The target is the bacterial chemotaxis protein CheW: MSNAQKVNESFILFELGKTSYGIPSRLVQQMEMLENVTPVPNAPHFVEGITLSRGQVIPLINLRKCFGFEKISHDMKTRLIVVNVNGRTVGFIVDTAREFVMIQSDTIQPPPEQIVGLSGQYLEGIAMLNERLVLLLNIEEVIKVETFTQK

The starting antibody Fv, numbered sequentially along each chain: VH: EVQLLESGGGLVQPGGSLRLSCAASGFTIDDYKMSWVRQAPGKGLEWVSSINGVVGFIYYADSVKGRFTISRDNSKNTLYLQMNSLRAEDTAVYYCARGPQTVGGSSSTEPVWGQGTTVTVSS VL: QAVLTQPASLSASPGASASLTCTLRSGFNVGNYFIYWYQQKPGSPPQYLLRYKSDSLKQQGSGVPSRFSGSKDASANAGILLISGLQSEDEADYYCMILQINSTVFGGGTKLTVL

Predicted starting complex, target first:
């Protein structure tokens, strides 16, 4: 028990509204300002379109829309977080992102069964950093193929 | 300016129900961890339930799971505790408490407690 | 799961110091938590005194005299509330508390008697 391995993992923190979220840094390919979005006809409502980045066409997912949050206009703080998961590269549009943190695995708790504003399936866990609540995303569930093909 | 005002306490028979309300002013309740804490006569403080964050993560003490339901109405800036299947051991003063701010958490934000509302469960 | 243990009572003389301990159950590291302290007098709700995680992460409650201070004893896995220059009005129940994601944990309280 006392010798349980405390594994520190690095996370990139970003915000949607007032709430902080985390993505494992190992999944993040790059972070960019949001520019040059090309709309895609008939895409699911949470897909803003595509962008060309470093010779790669990247679909852009608006996480506020994906989670059913109130949408906002993009501004100079808006960031694109490009992730690579299971051979897929996608970009997440978020309100802001500038922080890297280390989180000890034994301080991460599972989400509760009762959650009001977000499906728990999108959460890998919850952490508390100096009383700041951080929601650790399950990126695989967020980008699940079923979600893309149906919406 | 920050205030929490509990109401809805009273005398109730075992097996009965009560709904407690906590009207908040001077801050937005979904920015904070909001909790119900109770104190039985002559006893210490016992955490009952919390709702935390804009998303609203809900947790209960084992002693009240399945019987009590915490909720909030952000348009009224009010926290609620629905208490069902009440027992004698639920007799207590019930406090509404504001914990830390969830977003950008500031160590300068201090806890705030209401004056409490008394629940008596007696035959 | 986490448990905070406080001695049931403590006595000290006016003008002296009282050191109130709040021991966290083994398996949890006191260093990971803000330790909150509350004072409660009969017939009143608890009053926030302070919270302490480290010398760089602490907060004194509004209007709380500086003779109240927080610290930790890492070897005992405990939070400490120090009250110096004891006054008769410091006679009260004192509770410690930690916040966990899935719960809030209170100690059993210490009755401080000033005589």
């Amino acid at each position: 028990m006392s010798n349980a391995q405390k594994v520190n993992e690095s996370f990139i923190l970003f915000e949607l509204g007032k709430t902080s979220y985390g993505i494992p840094s190992r999944l993040v390919q790059q972070m960019e300002m949001l520019e040059n979005v090309t709309p895609v006809p008939n895409a699911p409502h949470f897909v803003e379109g595509i962008t060309l980045s470093r010779g790669q066409v990247i679909p852009l997912i608006n996480l506020r829309k994906c989670f059913g949050f109130e949408k906002i206009s993009h501004d100079m703080k808006t960031r694109l977080i490009v992730v690579n998961v299971n051979g897929r590269t996608v970009g997440f549009i978020v309100d802001t992102a500038r922080e890297f943190v280390m989180i000890q695995s034994d301080t991460i708790q599972p989400p509760p069964e009762q959650i009001v504003g977000l499906s728990g399936q999108y959460l890998e866990g919850i952490a508390m950093l100096n009383e700041r609540l951080v929601l650790l995303l399950n990126i695989e569930e967020v980008i699940k193929v079923e979600t893309f093909t149906q919406k | 300016e920050v205030q929490l005002l509990e109401s809805g306490g009273g005398l109730v028979q075992p097996g009965g129900s009560l709904r407690l309300s906590c009207a908040a002013s001077g801050f937005t309740i979904d920015d904070y961890k909001m909790s119900w804490v109770r104190q039985a006569p002559g006893k210490g403080l016992e955490w009952v339930s919390s709702i935390n964050g804009v998303v609203g993560f809900i947790y209960y003490a084992d002693s009240v799971k399945g019987r009590f339901t915490i909720s909030r109405d952000n348009s009224k800036n009010t926290l609620y505790l629905q208490m069902n299947s009440l027992r004698a051991e639920d007799t207590a003063v019930y406090y509404c408490a504001r914990g830390p701010q969830t977003v950008g958490g500031s160590s300068s934000t201090e806890p705030v407690w209401g004056q409490g509302t008394t629940v008596t469960v007696s035959s | 799961q986490a448990v905070l243990t406080q001695p049931a009572s403590l006595s000290a003389s006016p003008g002296a110091s009282a050191s109130l301990t709040c021991t966290l159950r083994s398996g949890f590291n006191v260093g990971n938590y803000f330790i909150y302290w509350y004072q409660q007098k009969p017939g009143s709700p608890p009053q926030y005194l302070l919270r302490y995680k480290s010398d760089s992460l602490k907060q004194q409650g509004s209007g709380v005299p500086s003779r109240f201070s927080g610290s930790k004893d890492a070897s005992a896995n405990a939070g400490i509330l120090l009250i110096s220059g004891l006054q008769s009005e410091d006679e009260a129940d004192y509770y410690c508390m930690i916040l966990q994601i899935n719960s809030t944990v209170f100690g059993g309280g210490t009755k401080l008697t000033v005589l």

Nothing here is measured; all structures and effects on binding are computed predictions.

## Trial 1: Heavy-chain D31E and T109G

The predicted consequence of heavy-chain D31E and T109G is strengthened binding. In CDR-H1, D31 lies against target K18 and forms a salt bridge with it, and the longer E31 does the same. Position 109, in CDR-H3, has no lasting target contact with either side chain. Elsewhere, light-chain R51 settles against target E131.

Glutamate may reach the lysine more comfortably, or glycine may ease the shape of CDR-H3, but the trial cannot separate the two. Both mutations pass into the parent, the running best on which each trial is built.

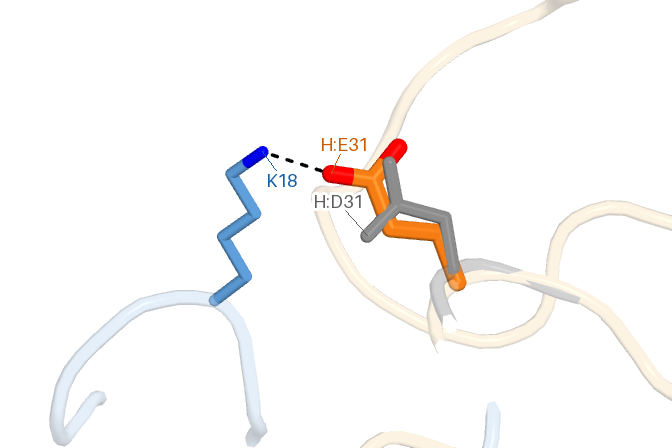
Heavy-chain D31E beside target K18, with the old side chain in gray, the new one in orange and the target in blue. In every panel, a dashed line is a polar contact in that particular model; some don't hold up in repeat predictions, and the text doesn't count them.

## Trial 2: Heavy-chain Q101F and G109T

The expected effect of heavy-chain Q101F and G109T is that binding gets much weaker. Q101, in CDR-H3, only grazes target E131, and neither F101 nor the restored T109 finds a steady partner. Heavy-chain G104 gains a hydrogen bond to target S20, but heavy-chain T102 loses its backbone pairing with target L133. This suggests that residues with little contact of their own can shift a binding loop. The parent stays.

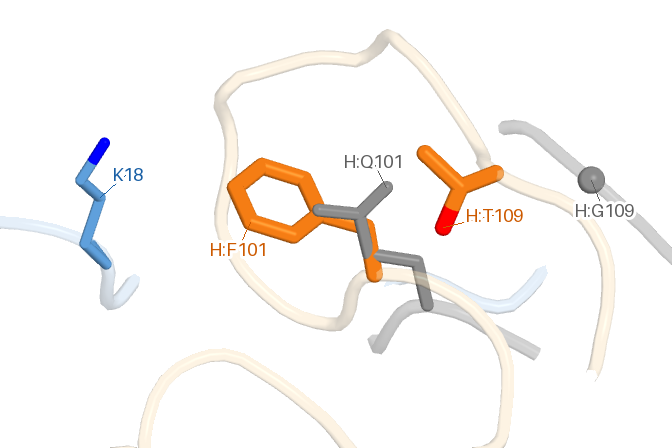
Heavy-chain Q101F and G109T, with target K18.

## Trial 3: Heavy-chain V54A and F57N

Following heavy-chain V54A and F57N, the modelled complex shows severely impaired binding. In the parent, F57 of CDR-H2 fills a hydrophobic patch formed by target P112, I115, L123, I126, L133 and L135, while V54 brushes target T19. The variant docks differently, with A54 against target F100 and N57 against target Q30.

A small polar amide is a poor substitute for an aromatic ring on such a surface. F57N is therefore the likelier cause, though it is not tested alone. Neither mutation is kept.

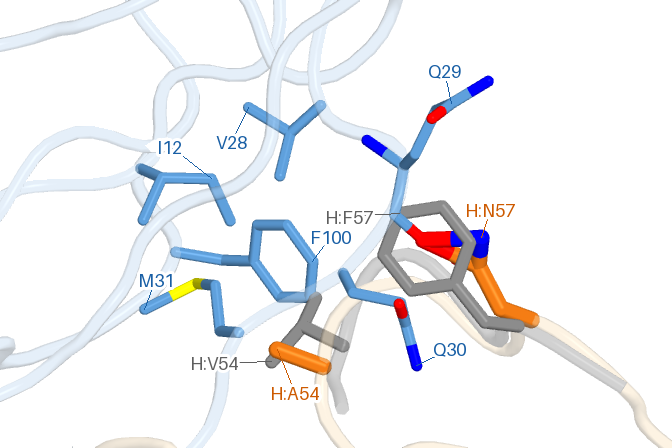
Heavy-chain V54A and F57N, with the old binder laid onto the new pose near target Q30, M31 and F100.

## Trial 4: Heavy-chain E31D and light-chain F34R

The computed consequence of heavy-chain E31D and light-chain F34R is greatly weakened binding. The shorter D31 keeps the salt bridge to target K18 but no longer rests against it. In CDR-L1, R34 gains a salt bridge to target E131 and gives up the ring's contact with target N130.

Other contacts appear, but heavy-chain V55, T102 and G104 lose backbone hydrogen bonds to target G117, L133 and K18, respectively. An added charge pair apparently cannot offset these losses, and the parent stands.

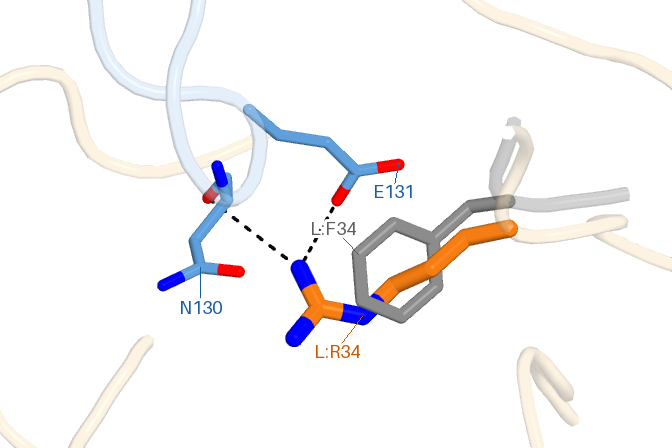
Light-chain F34R beside target N130 and E131.

## Trial 5: Heavy-chain G56Y and Y59G

The predicted effect of heavy-chain G56Y and Y59G is that binding gets far weaker. G56 pairs with the backbone of target V116, whereas Y56 merely leans on that residue. Removing the Y59 ring ends its contact with target P112. Heavy-chain V55 also loses its hold on target V116, G117 and L135, although other loops gain contacts.

Glycine allows backbone shapes that other residues resist, and CDR-H2 may need one here. Both mutations are dropped.

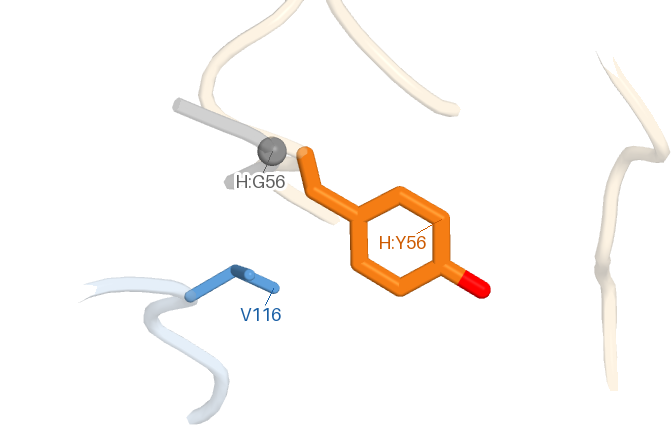
Heavy-chain G56Y beside target V116.

## Trial 6: Heavy-chain Q101K and V103D

Following heavy-chain Q101K and V103D, the complex shows improved binding in the prediction. K101, like the glutamine before it, only skims target E131. D103 keeps the valine's contact with target K18 and also reaches target T19, forming a hydrogen bond.

A carboxylate suits a site with a lysine and a threonine hydroxyl. Still, K101 may contribute through its charge near target E131, so the credit stays with the pair. Both join the parent.

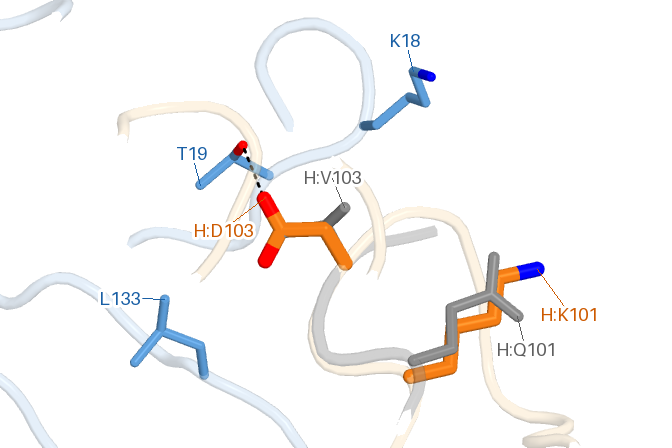
Heavy-chain Q101K and V103D, with target K18, T19 and L133.

## Trial 7: Heavy-chain P100N and K101R

The modelled consequence of heavy-chain P100N and K101R is sharply weakened binding. N100 keeps the proline's contact with target E131 and adds a hydrogen bond to its backbone, while R101 remains peripheral. Further along the loop, however, heavy-chain D103 lets go of target K18 and T19. Proline's rigidity may help hold D103 in place. The parent is unchanged.

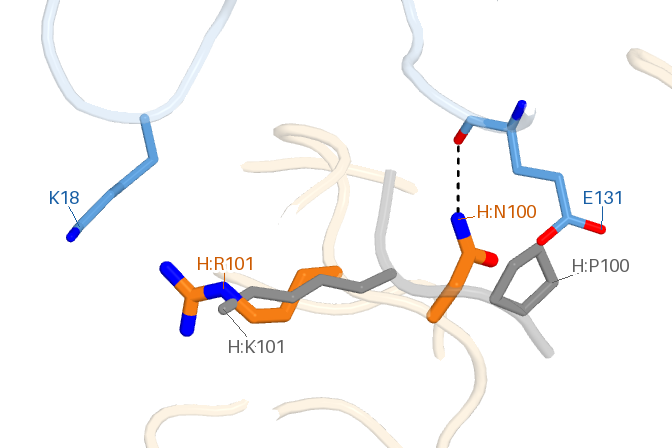
Heavy-chain P100N and K101R, with target K18 and E131.

## Trial 8: Heavy-chain I58T and Y59R

The expected effect of heavy-chain I58T and Y59R is that binding gets much weaker. In the parent, I58 lies along target Q114 and pairs with its backbone, and Y59 covers target P112. The variant cannot be placed reliably on the target, so its contacts are unknown. More polar side chains plausibly undermine the packing next to heavy-chain F57. Neither mutation goes forward.

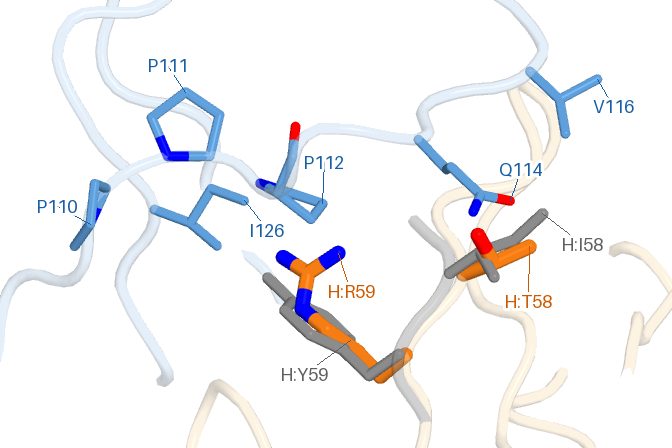
Heavy-chain I58T and Y59R, laid onto the parent's pose near target P112, Q114 and V116.

## Trial 9: Heavy-chain T28I and D30Y

Following heavy-chain T28I and D30Y, the computed complex shows greatly impaired binding. In CDR-H1, D30 forms a salt bridge with target K18 and T28 lightly touches it. Neither replacement holds a target contact. Heavy-chain D103 also leaves target T19, and heavy-chain G104 loses its backbone bond to target K18. The acid at position 30 may help position that lysine for CDR-H3. The parent is retained.

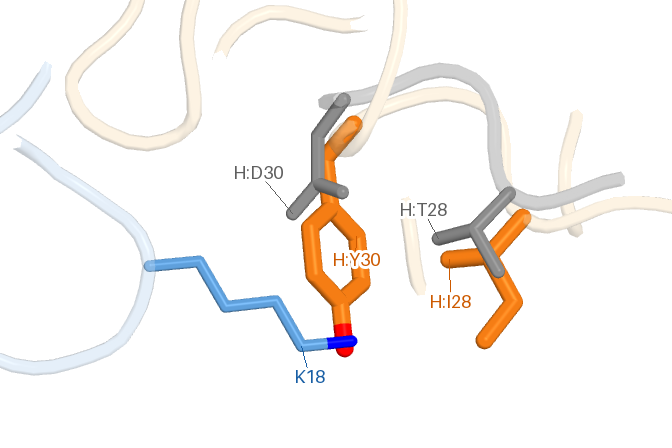
Heavy-chain T28I and D30Y beside target K18.

## Trial 10: Heavy-chain E31Q and V54Q

The predicted consequence of heavy-chain E31Q and V54Q is much weaker binding. Q31 has glutamate's shape without its charge, and the salt bridge to target K18 gives way to a glancing contact. Q54 stays against that lysine and adds a hydrogen bond to its backbone.

As in trial 9, heavy-chain D103 and G104 lose their bonds to target T19 and K18. The repetition suggests that the CDR-H1 acids support this network, although each trial includes a second mutation. The variant is set aside.

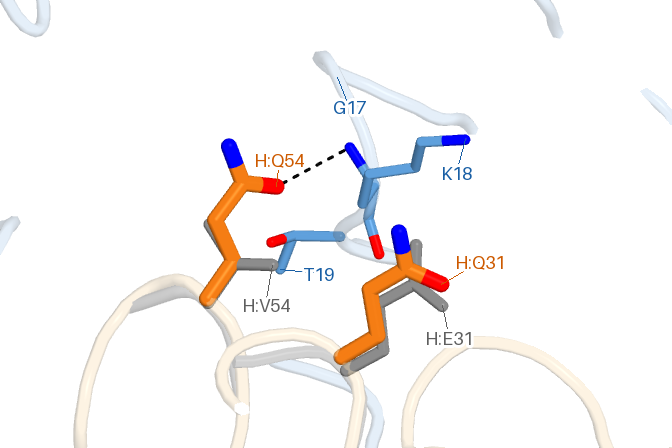
Heavy-chain E31Q and V54Q, with target G17, K18 and T19.

## Trial 11: Heavy-chain K33R

The modelled effect of heavy-chain K33R is that binding gets stronger. K33, in CDR-H1, has no persistent target contact, while R33 just reaches target M128. The gain belongs to this mutation alone. Arginine's longer, flat-ended side chain may suit the methionine, but so faint a contact hardly explains the result. R33 enters the parent.

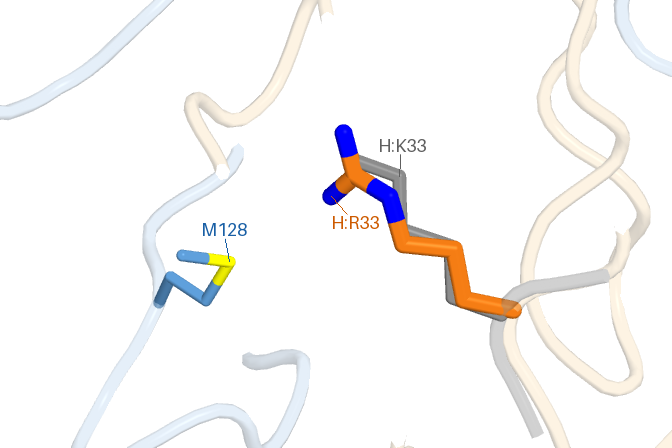
Heavy-chain K33R beside target M128.

## Trial 12: Light-chain Q100G and N102P

Following light-chain Q100G and N102P, the predicted complex shows severely impaired binding. Local contacts in CDR-L3 do not explain this: position 100 still has no steady partner, and position 102 still grazes target Q109.

The losses fall on the heavy chain: the D30 salt bridge to target K18, the T102 packing against target L133 and the D103 hydrogen bond to target T19. Glycine and proline both alter backbone preferences and may change how the whole Fv sits. Neither is kept.

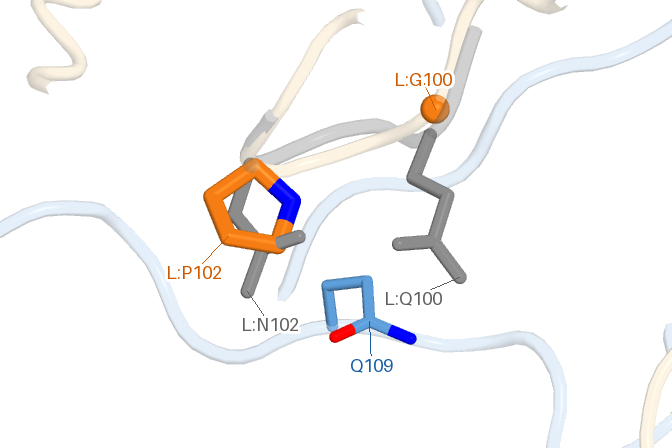
Light-chain Q100G and N102P beside target Q109.

## Trial 13: Heavy-chain I58W and light-chain Y36H

The expected consequence of heavy-chain I58W and light-chain Y36H is weakened binding. H36 keeps the tyrosine's packing and hydrogen bond with target E131. W58 spreads across target Q114, I115 and V116 and still hydrogen-bonds to Q114, but no longer backbone to backbone.

Heavy-chain V55 likewise gains packing while losing its backbone bonds to target V116 and G117, and heavy-chain D30 loses its salt bridge. The bulky indole may push CDR-H2 out of alignment. The parent stays.

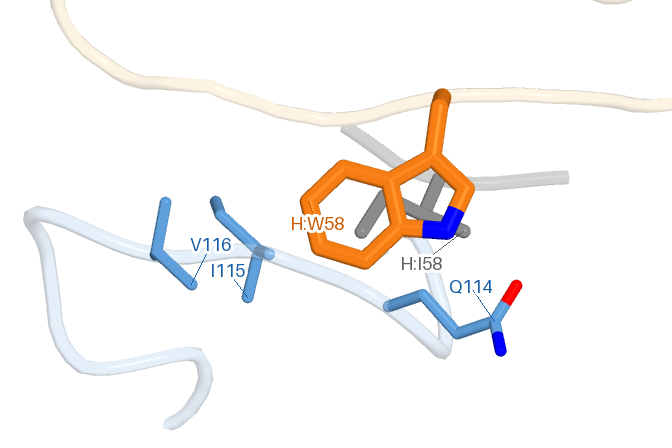
Heavy-chain I58W, with target Q114, I115 and V116.

## Trial 14: Heavy-chain V55Q and light-chain F34Y

The computed effect of heavy-chain V55Q and light-chain F34Y is that binding gets far weaker. Q55 retains the valine's backbone bonds and its contact with target L135, and adds packing and a hydrogen bond at target L118. Y34 meets target N130 and E131 as phenylalanine does. The contacts do not account for the drop, though burying a polar amide among leucines could be costly. Both mutations are discarded.

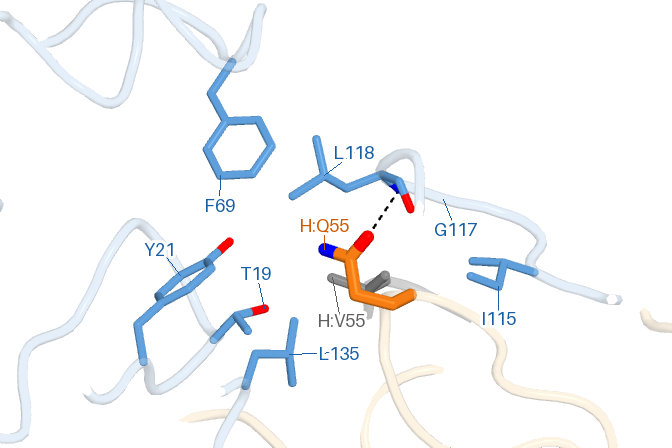
Heavy-chain V55Q, with target residues including G117, L118 and L135.

## Trial 15: Heavy-chain I58S

Following heavy-chain I58S, the modelled complex shows greatly impaired binding. Serine loses both the packing and the backbone hydrogen bond with target Q114, leaving only a faint contact with target P112. This single mutation shows that a backbone bond can depend on the side chain. Taken with the threonine and tryptophan variants, it suggests that a medium-sized hydrophobic residue seats this segment best. The parent keeps I58.

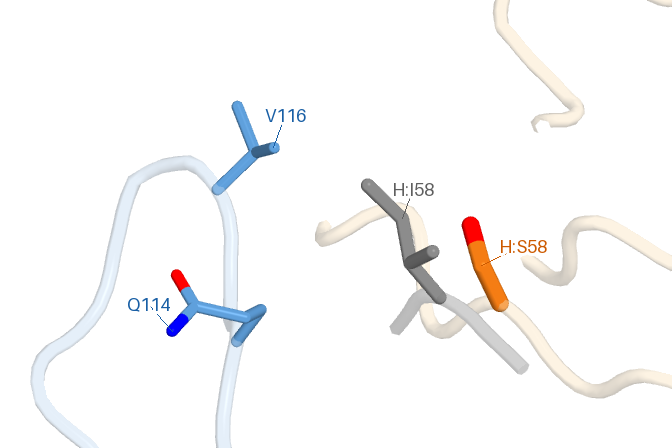
Heavy-chain I58S, with target Q114 and V116.

## Trial 16: Heavy-chain V55T and light-chain L57I

The predicted consequence of heavy-chain V55T and light-chain L57I is sharply weakened binding. In the parent, V55 rests on target L135 and pairs with the backbone of target V116 and G117, while L57, in CDR-L2, only brushes target N130. The variant yields no trustworthy pose. Threonine resembles valine in shape, so polarity at heavy-chain position 55 is again a suspect, but the light-chain mutation cannot be excluded. Neither is adopted.

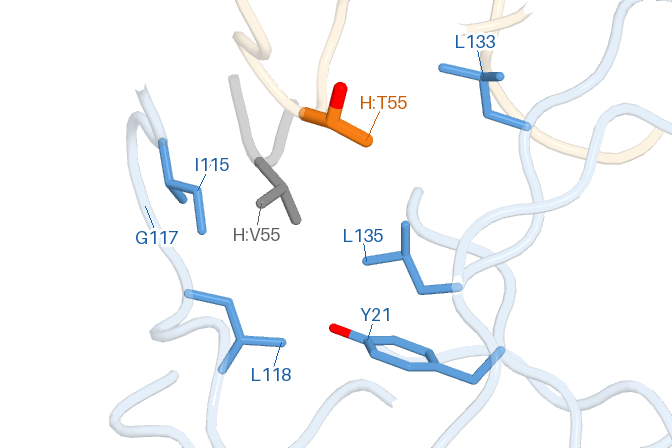
Heavy-chain V55T, with target residues including G117, L118 and L135.

## The final design and what CheW favors

The best design comes from trial 11 and is predicted to bind far better than the start. It carries heavy-chain D31E, K33R, Q101K, V103D and T109G, with the light chain unchanged, and its interface is modelled with confidence.

Final sequence: VH: EVQLLESGGGLVQPGGSLRLSCAASGFTIDEYRMSWVRQAPGKGLEWVSSINGVVGFIYYADSVKGRFTISRDNSKNTLYLQMNSLRAEDTAVYYCARGPKTDGGSSSGEPVWGQGTTVTVSS VL: QAVLTQPASLSASPGASASLTCTLRSGFNVGNYFIYWYQQKPGSPPQYLLRYKSDSLKQQGSGVPSRFSGSKDASANAGILLISGLQSEDEADYYCMILQINSTVFGGGTKLTVL

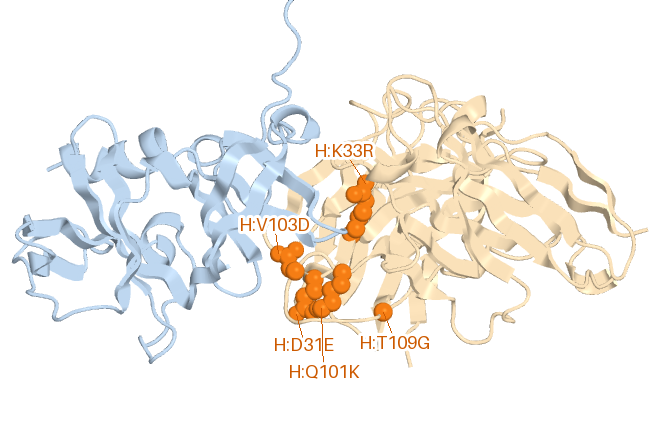
The final complex, with the target in pale blue, the binder in pale orange and side chains that differ from the start as orange spheres.

The predictions favor a hydrophobic CDR-H2 that pairs with the backbone of target Q114, V116 and G117. On the heavy chain, this means an aromatic F57 on the nonpolar patch, aliphatic V55 and I58, glycine at 56 and the Y59 ring against target P112.

Around target K18 and T19, they favor acids at heavy-chain positions 30, 31 and 103, with heavy-chain T102 and G104 bonded to the target backbone. Arginine is preferred over lysine at heavy-chain position 33. Target N130 and E131 are met by aromatic light-chain F34 and Y36, basic light-chain R51 and K53, and heavy-chain P100.

Most mutations come in pairs, so most single-position preferences are inferences. With that limit, the predictions argue against polar replacements in the hydrophobic stretch of CDR-H2, extra bulk at heavy-chain positions 56 and 58, and removing acids near target K18. They also warn against trading established backbone hydrogen bonds for new side-chain contacts.